Q: What is the target?

A: It is glutaredoxin from Erysipelothrix, or possibly one domain of it. Every structure and binding effect here is computed rather than measured.

Q: The target sequence is: MTKIMMLTQDNCPKCMALKNYLELGLRNKYAEHIEVVKREDDPERFKSIALEHGIMATPVLIGGGEVLVDTNPSKVNAFFEKII

The starting minibinder, of 74 residues, is: DDDDDEDYSEADAANIKAFLDIYMEELEKMRKSGGASPAEIKYIKKKIKKLAKKYAKAMGNNAELFEKYMKKIA

Computed backbone of the complex, before any changes:
């Protein structure tokens, strides 16, 4: 099963917006494909992934050899449709 | 690569700082180990410079804060 990582953190309005879109807008269509990596919950794994992929902001989606930084609904849809 | 927003909140500053800390710690490890190539060090310094610019902007266009980071990574 193809897995997409979502890097998140607290006090992040864009992270909340993405989470809400995935849950409510997409009605959890891709939920089983998503692994959430939250900085406050798993700081060492978050750091390792951030360094590996050159991440400088949250949220991001990582998978299929790609990184999506601008996580607006249109780009999120295209990202999942390309990879899943 | 250019992700400038017009407005920065306190939350934005804290989140930028978290990434800045990650990359600063990595640079420190590279300097202590001596195992990193010049290209790897240059790459990490470039990330720090970008993050420090954003952090300084979020902290009220604090030029002194930006220069402090540039001095640390020189």
């Amino acid at each position: 099963m193809t897995k997409i990582m979502m890097l998140t953190q607290d006090n992040c309005p864009k992270c909340m917006a993405l989470k809400n879109y995935l849950e409510l807008g997409l009605r959890n269509k891709y939920a089983e494909h998503i692994e959430v990596v939250k900085r406050e919950d798993d700081p060492e794994r978050f750091k390792s992934i951030a360094l590996e992929h050159g991440i400088m902001a949250t949220p991001v989606l990582i998978g299929g050899g790609e990184v999506l930084v601008d996580t607006n609904p249109s780009k999120v849809n295209a990202f999942f449709e390309k990879i899943i | 690569d250019d992700d400038d927003d017009e407005d920065y909140s306190e939350a934005d500053a804290a989140n930028i700082k978290a990434f800045l800390d990650i990359y600063m710690e990595e640079l420190e490890k590279m300097r202590k180990s001596g195992g990193a190539s010049p290209a790897e060090i240059k790459y990490i310094k470039k990330k720090i410079k970008k993050l420090a610019k954003k952090y300084a902007k979020a902290m009220g266009n604090n030029a002194e804060l930006f220069e402090k980071y540039m001095k640390k990574i020189a």

Where do they meet?

A: The site spans target loops around Q9 to N11 and G54 to T58, plus helical residues including R39, F46, K47 and L51. Binder helix 1 lies across it, while helix 2 meets target G54 and M56.

Q: How does the mutant F19->M/L51->I fare?

A: It scores about level with the start, which remains the incumbent. In helix 1, binder M19 keeps phenylalanine's contacts with target F46, I55 and M56 but loses A57 and T58. In helix 2, binder I51 still meets target M56. Binder Y23 gains packing against target I55, perhaps compensating.

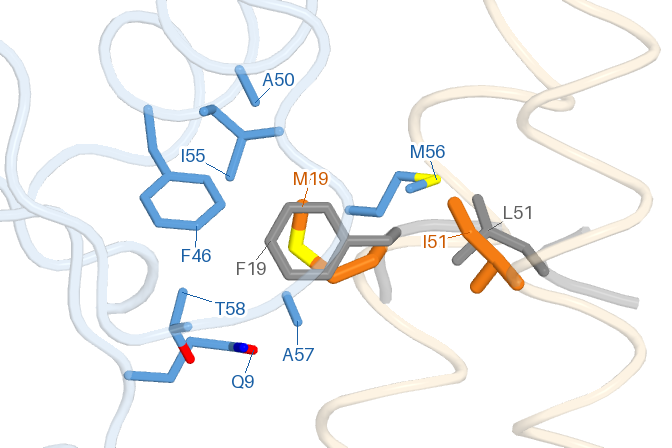
F19->M/L51->I, with old side chains gray, new ones orange, and target residues, including F46, I55 and M56, blue. Dashes in these pictures mark polar contacts in a single prediction; the description keeps to bonds found in a majority of the models.

Q: What about A14->P/Y23->W?

A: This pair is predicted to stabilize the complex and becomes the incumbent. In helix 1, W23 keeps tyrosine's contact with target L51 and hydrogen bond to the I55 backbone, loses the bond to A50, and rests its broader ring against G54. Binder N15 gains hydrogen bonds to target R39 and the D10 backbone. Position 14 has no steady contact either way, but proline could reshape the helix, so either change may contribute.

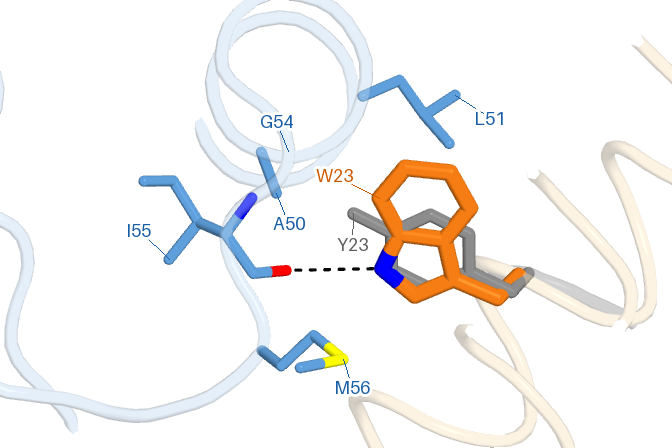
Y23->W beside target A50, L51, G54 and I55.

Q: And A18->G/E25->D?

A: It scores below the incumbent. Glycine removes binder A18's packing against target R39, and binder N15 loses its bond to that arginine. Binder D25 preserves the salt bridge to target K47. The missing methyl or a looser helix may be responsible, though the changes are not separated.

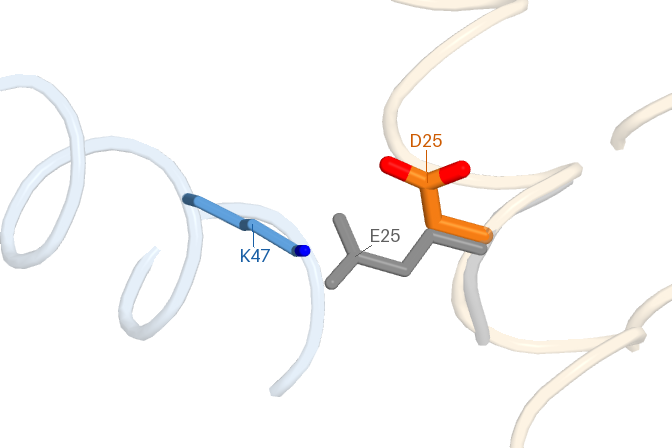
E25->D beside target K47.

Q: What does K49->R/E67->A do?

A: The calculation sees little difference, so the incumbent stays. These positions, in binder helices 2 and 3, make no lasting target contact before or after.

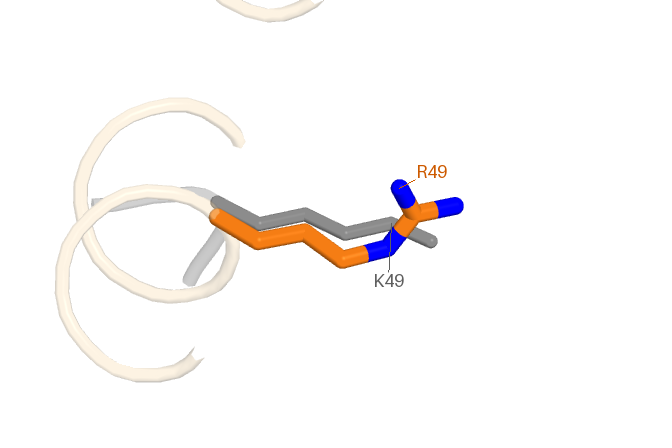
K49->R, with no target residue near enough to draw.

Q: How about W23->V/E26->N?

A: It is strongly disfavored by the calculation. Both original residues lie against target L51, and W23 also engages target G54 and I55. The mutant cannot be placed reliably, so its contacts are unknown. Valine may be too small to replace the ring, and both replacements suit a helix less well.

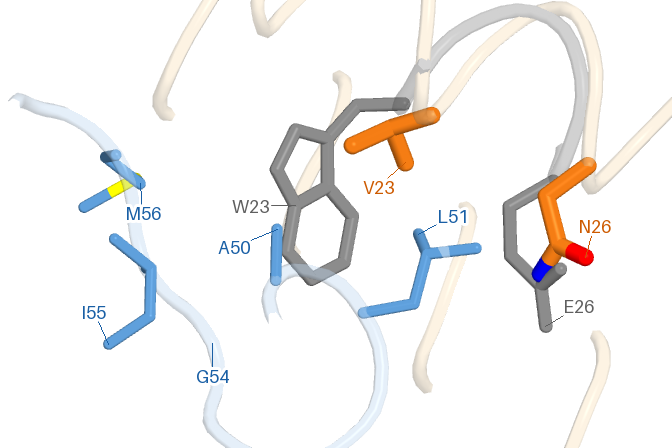
W23->V/E26->N near target L51, G54 and I55.

Q: What happens with D5->G/N15->S?

A: By the model, this mutant is less likely to bind. Binder N15 sits against target Q9 and hydrogen bonds to R39 and the backbones of D10 and N11. Serine, probably too short for that network, only grazes target Q9 and T58. The change at binder loop position 5 also removes a faint contact with target K14.

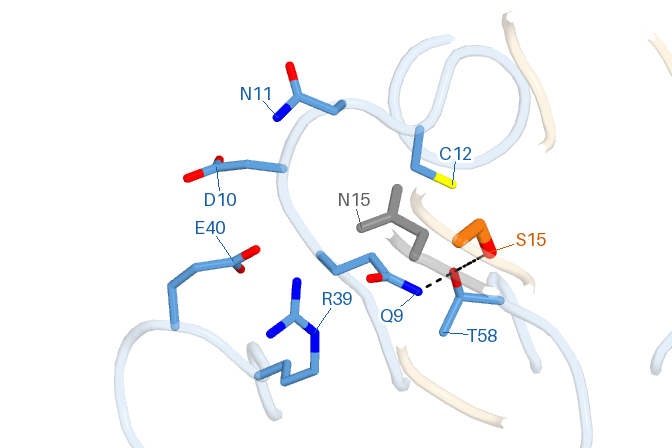
N15->S among target Q9, D10, N11 and R39.

Q: And D1->A/D2->E?

A: The prediction is essentially unchanged, and the incumbent is kept. Neither position in the binder's opening loop holds on to the target, with old or new side chains.

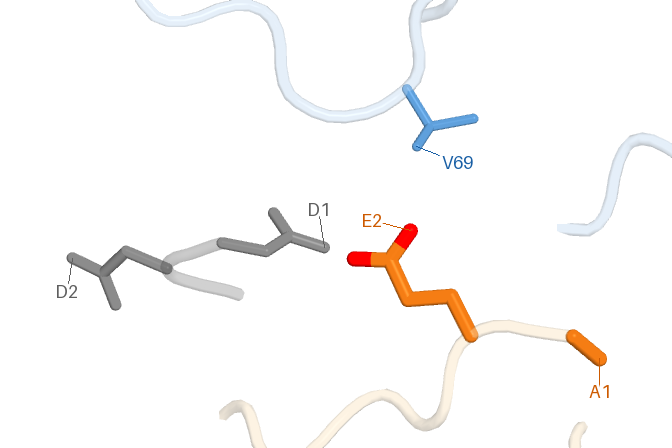
D1->A/D2->E near target V69, with the old binder laid onto the new pose.

Q: Where does N15->P/E25->D land?

A: It scores below the incumbent. Binder D25 still pairs with target K47, but P15 only rests against target N11. Proline has no side-chain amide to reproduce asparagine's hydrogen bonds, and it may distort helix 1.

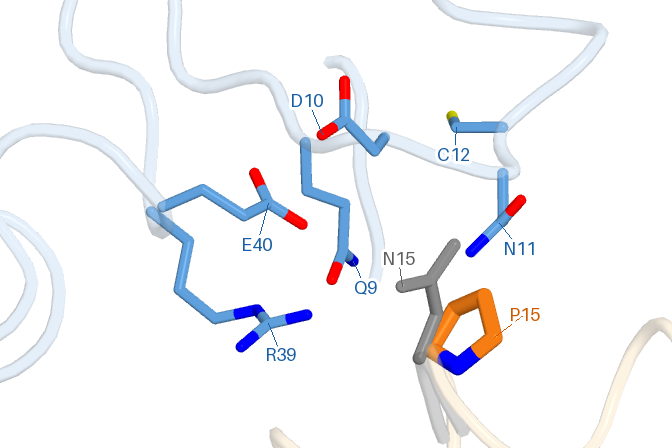
N15->P near target D10, N11 and R39.

Q: And N15->T/E25->D?

A: This is predicted to destabilize the complex. The salt bridge to target K47 survives, and binder T15 keeps the contact with target Q9, but asparagine's hydrogen bonds disappear. A short hydroxyl side chain apparently cannot bridge the same partners.

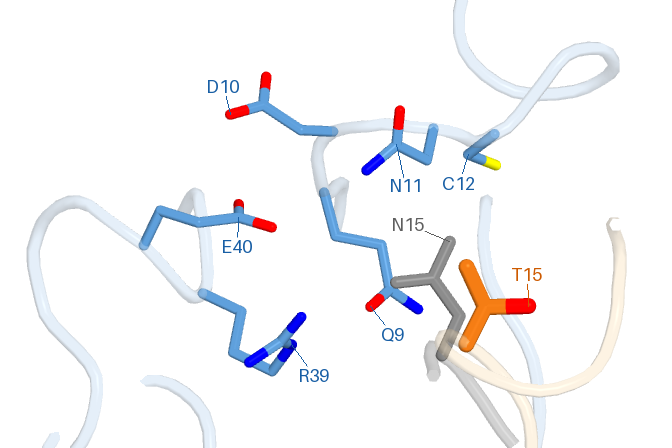
N15->T beside target Q9, D10, N11 and R39.

Q: What comes of D4->Y/L51->F?

A: It scores far below the incumbent. In the binder's loop, Y4 brushes target M56, where aspartate had no steady contact. Binder F51 meets that methionine as leucine does. However, binder N15 loses its bond to target R39, and binder K47 its packing against target G54. Added bulk around the methionine may shift the binder, through either change.

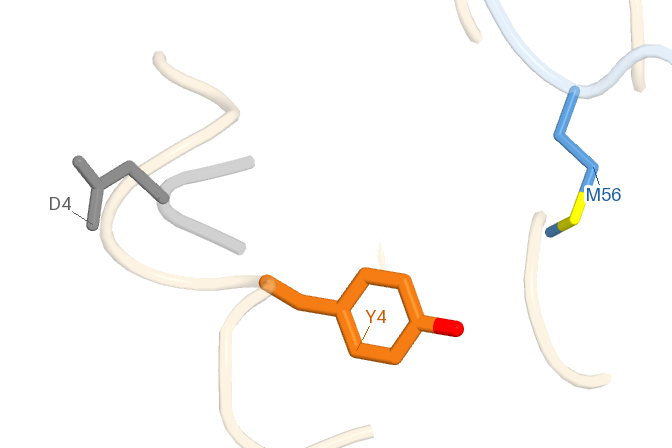
D4->Y near target M56, with the old binder superimposed on the new pose.

Q: How does N15->T/K42->A compare?

A: The calculation disfavors it. Binder T15 again keeps only the packing against target Q9, while position 42 in helix 2 has no stable contact either way. Two threonine mutants with different companion changes now suggest that asparagine's hydrogen bonds matter.

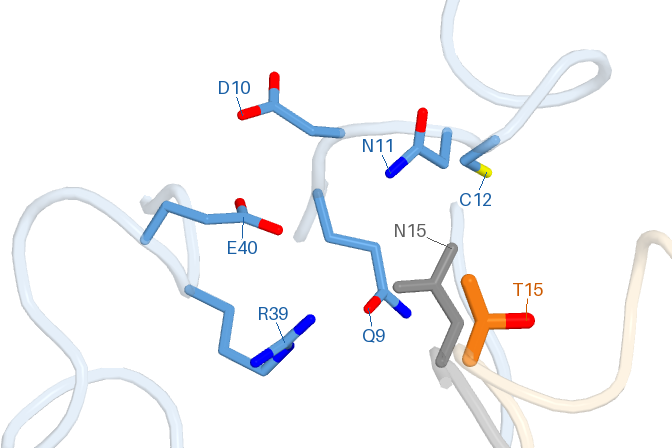
N15->T with target Q9, N11 and R39.

Q: What about D2->E/E26->V?

A: By the model, it is much less likely to bind. The contacts do not explain this: binder position 2 stays free, and V26 meets target L51 as glutamate does. Since D2->E appears in an earlier neutral pair, suspicion falls on valine, perhaps because its branched side chain fits helices poorly.

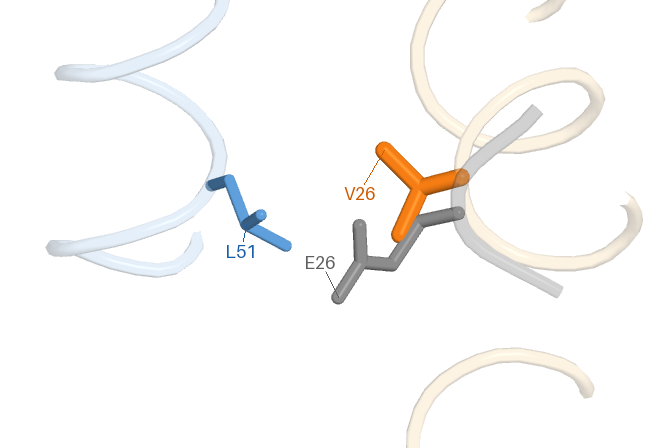
E26->V beside target L51.

Q: And D5->S/K47->A?

A: It scores below the incumbent. Binder K47, in helix 2, hydrogen bonds to the target G54 backbone and lies along G54 and M56. Alanine retains only a glancing contact with M56, suggesting that lysine's reach and amino group are useful. Binder S5 also loses the light touch on target K14.

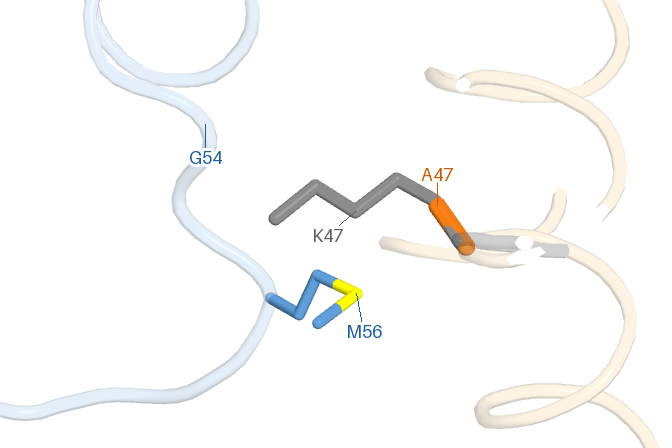
Binder K47->A beside target G54 and M56.

Q: What is the result for A18->D/W23->A?

A: It is predicted to destabilize the complex greatly, and no dependable arrangement emerges. In the incumbent, A18 meets target R39, and W23 engages target L51, G54 and I55. Removing the ring plausibly costs packing, while aspartate may fit alanine's spot poorly despite the nearby positive charge.

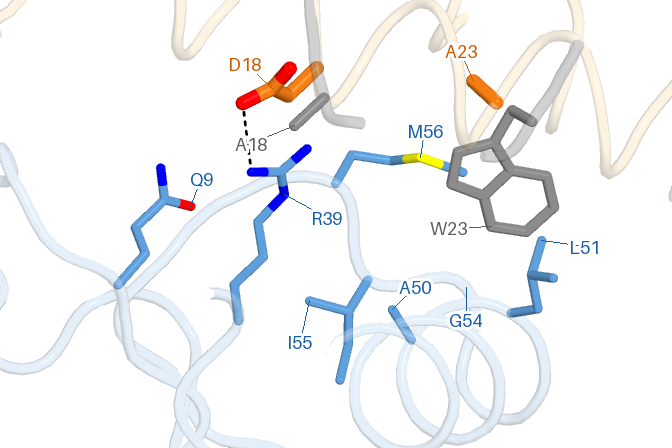
A18->D/W23->A near target R39, L51, G54 and I55.

Q: How about E25->D/K54->R?

A: This mutant is favored by the calculation and becomes the incumbent. In helix 2, binder K54 only skims target M56 and A57, whereas R54 hydrogen bonds to the M56 backbone. Arginine's long reach and multiple donors suit a backbone carbonyl. Binder D25 maintains the salt bridge with target K47. The new bond is a plausible explanation, although neither change appears alone.

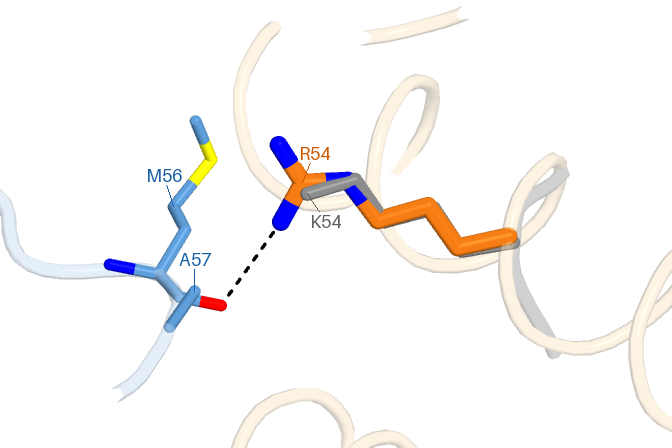
K54->R beside target M56 and A57.

Q: What does N15->V/I22->Y do?

A: It scores far below the new incumbent, with no trustworthy placement on the target. Valine cannot supply binder N15's side-chain hydrogen bonds. Binder I22 nestles against target F46, K47 and L51, where tyrosine may be too bulky. Either could contribute.

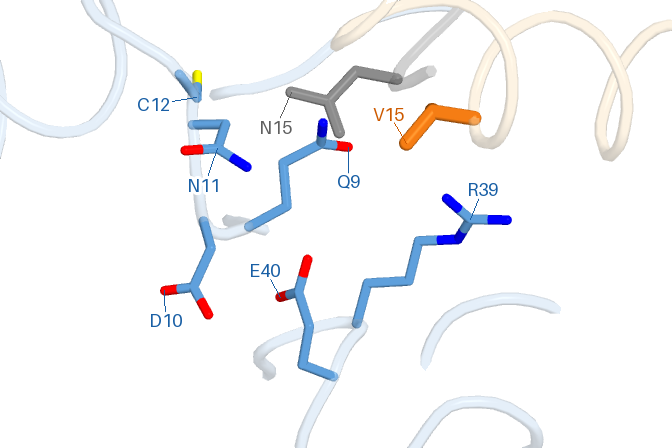
N15->V near target Q9, D10, N11 and R39.

Q: And F19->Y/W23->I?

A: The calculation heavily disfavors it, and its binding geometry is uncertain. Tyrosine adds a hydroxyl where binder F19 occupies a largely nonpolar patch around target F46, I55 and M56. Isoleucine removes the ring that covers target L51 and G54 and bonds to the I55 backbone. Both are plausible costs.

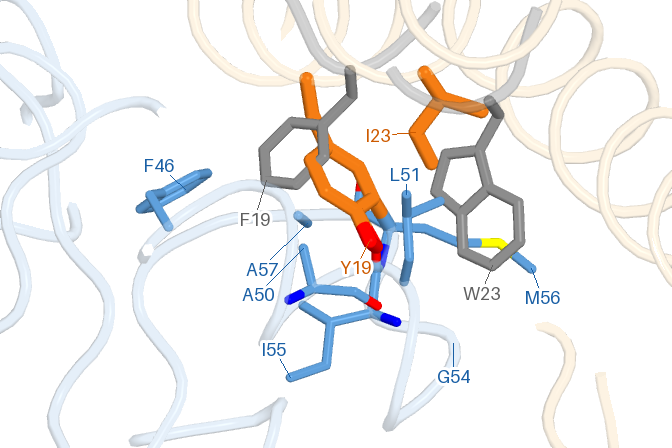
F19->Y/W23->I among target F46, L51, G54, I55 and M56.

Q: Which design is best overall?

A: The one carrying A14->P/Y23->W/E25->D/K54->R. It scores far above the start and has a confidently predicted interface, which also includes a salt bridge from binder E6 to target K14.

Its sequence is: DDDDDEDYSEADAPNIKAFLDIWMDELEKMRKSGGASPAEIKYIKKKIKKLAKRYAKAMGNNAELFEKYMKKIA

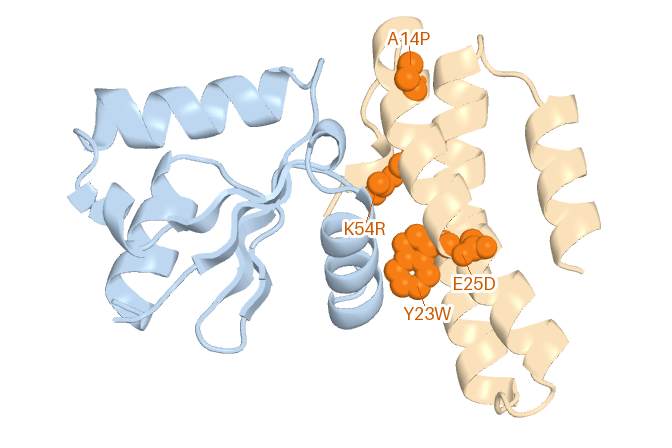
The final complex, with the target pale blue, the binder pale orange, and side chains that differ from the start as orange spheres.

Q: What does this target want from a binder?

A: The predictions favor a hydrophobic face on binder helix 1, with F19, I22 and W23 covering the patch around target F46, L51, I55 and M56. Methionine at 19 appears tolerated alongside isoleucine at binder 51. Around that face, they favor side chains that donate hydrogen bonds to the target's loop backbones: binder N15 to D10 and N11, binder W23 to I55, binder K47 to G54, and binder R54 to M56. The best design also keeps small A18 against target R39, an acid at 25 for target K47, and E26 against target L51.

Because the changes come in pairs, individual warnings are inferences. The predictions argue against replacing binder N15, shrinking binder W23 or K47, putting glycine or aspartate at 18, using valine or asparagine at 26, and introducing tyrosine at 19 or 22 or extra aromatic bulk around target M56.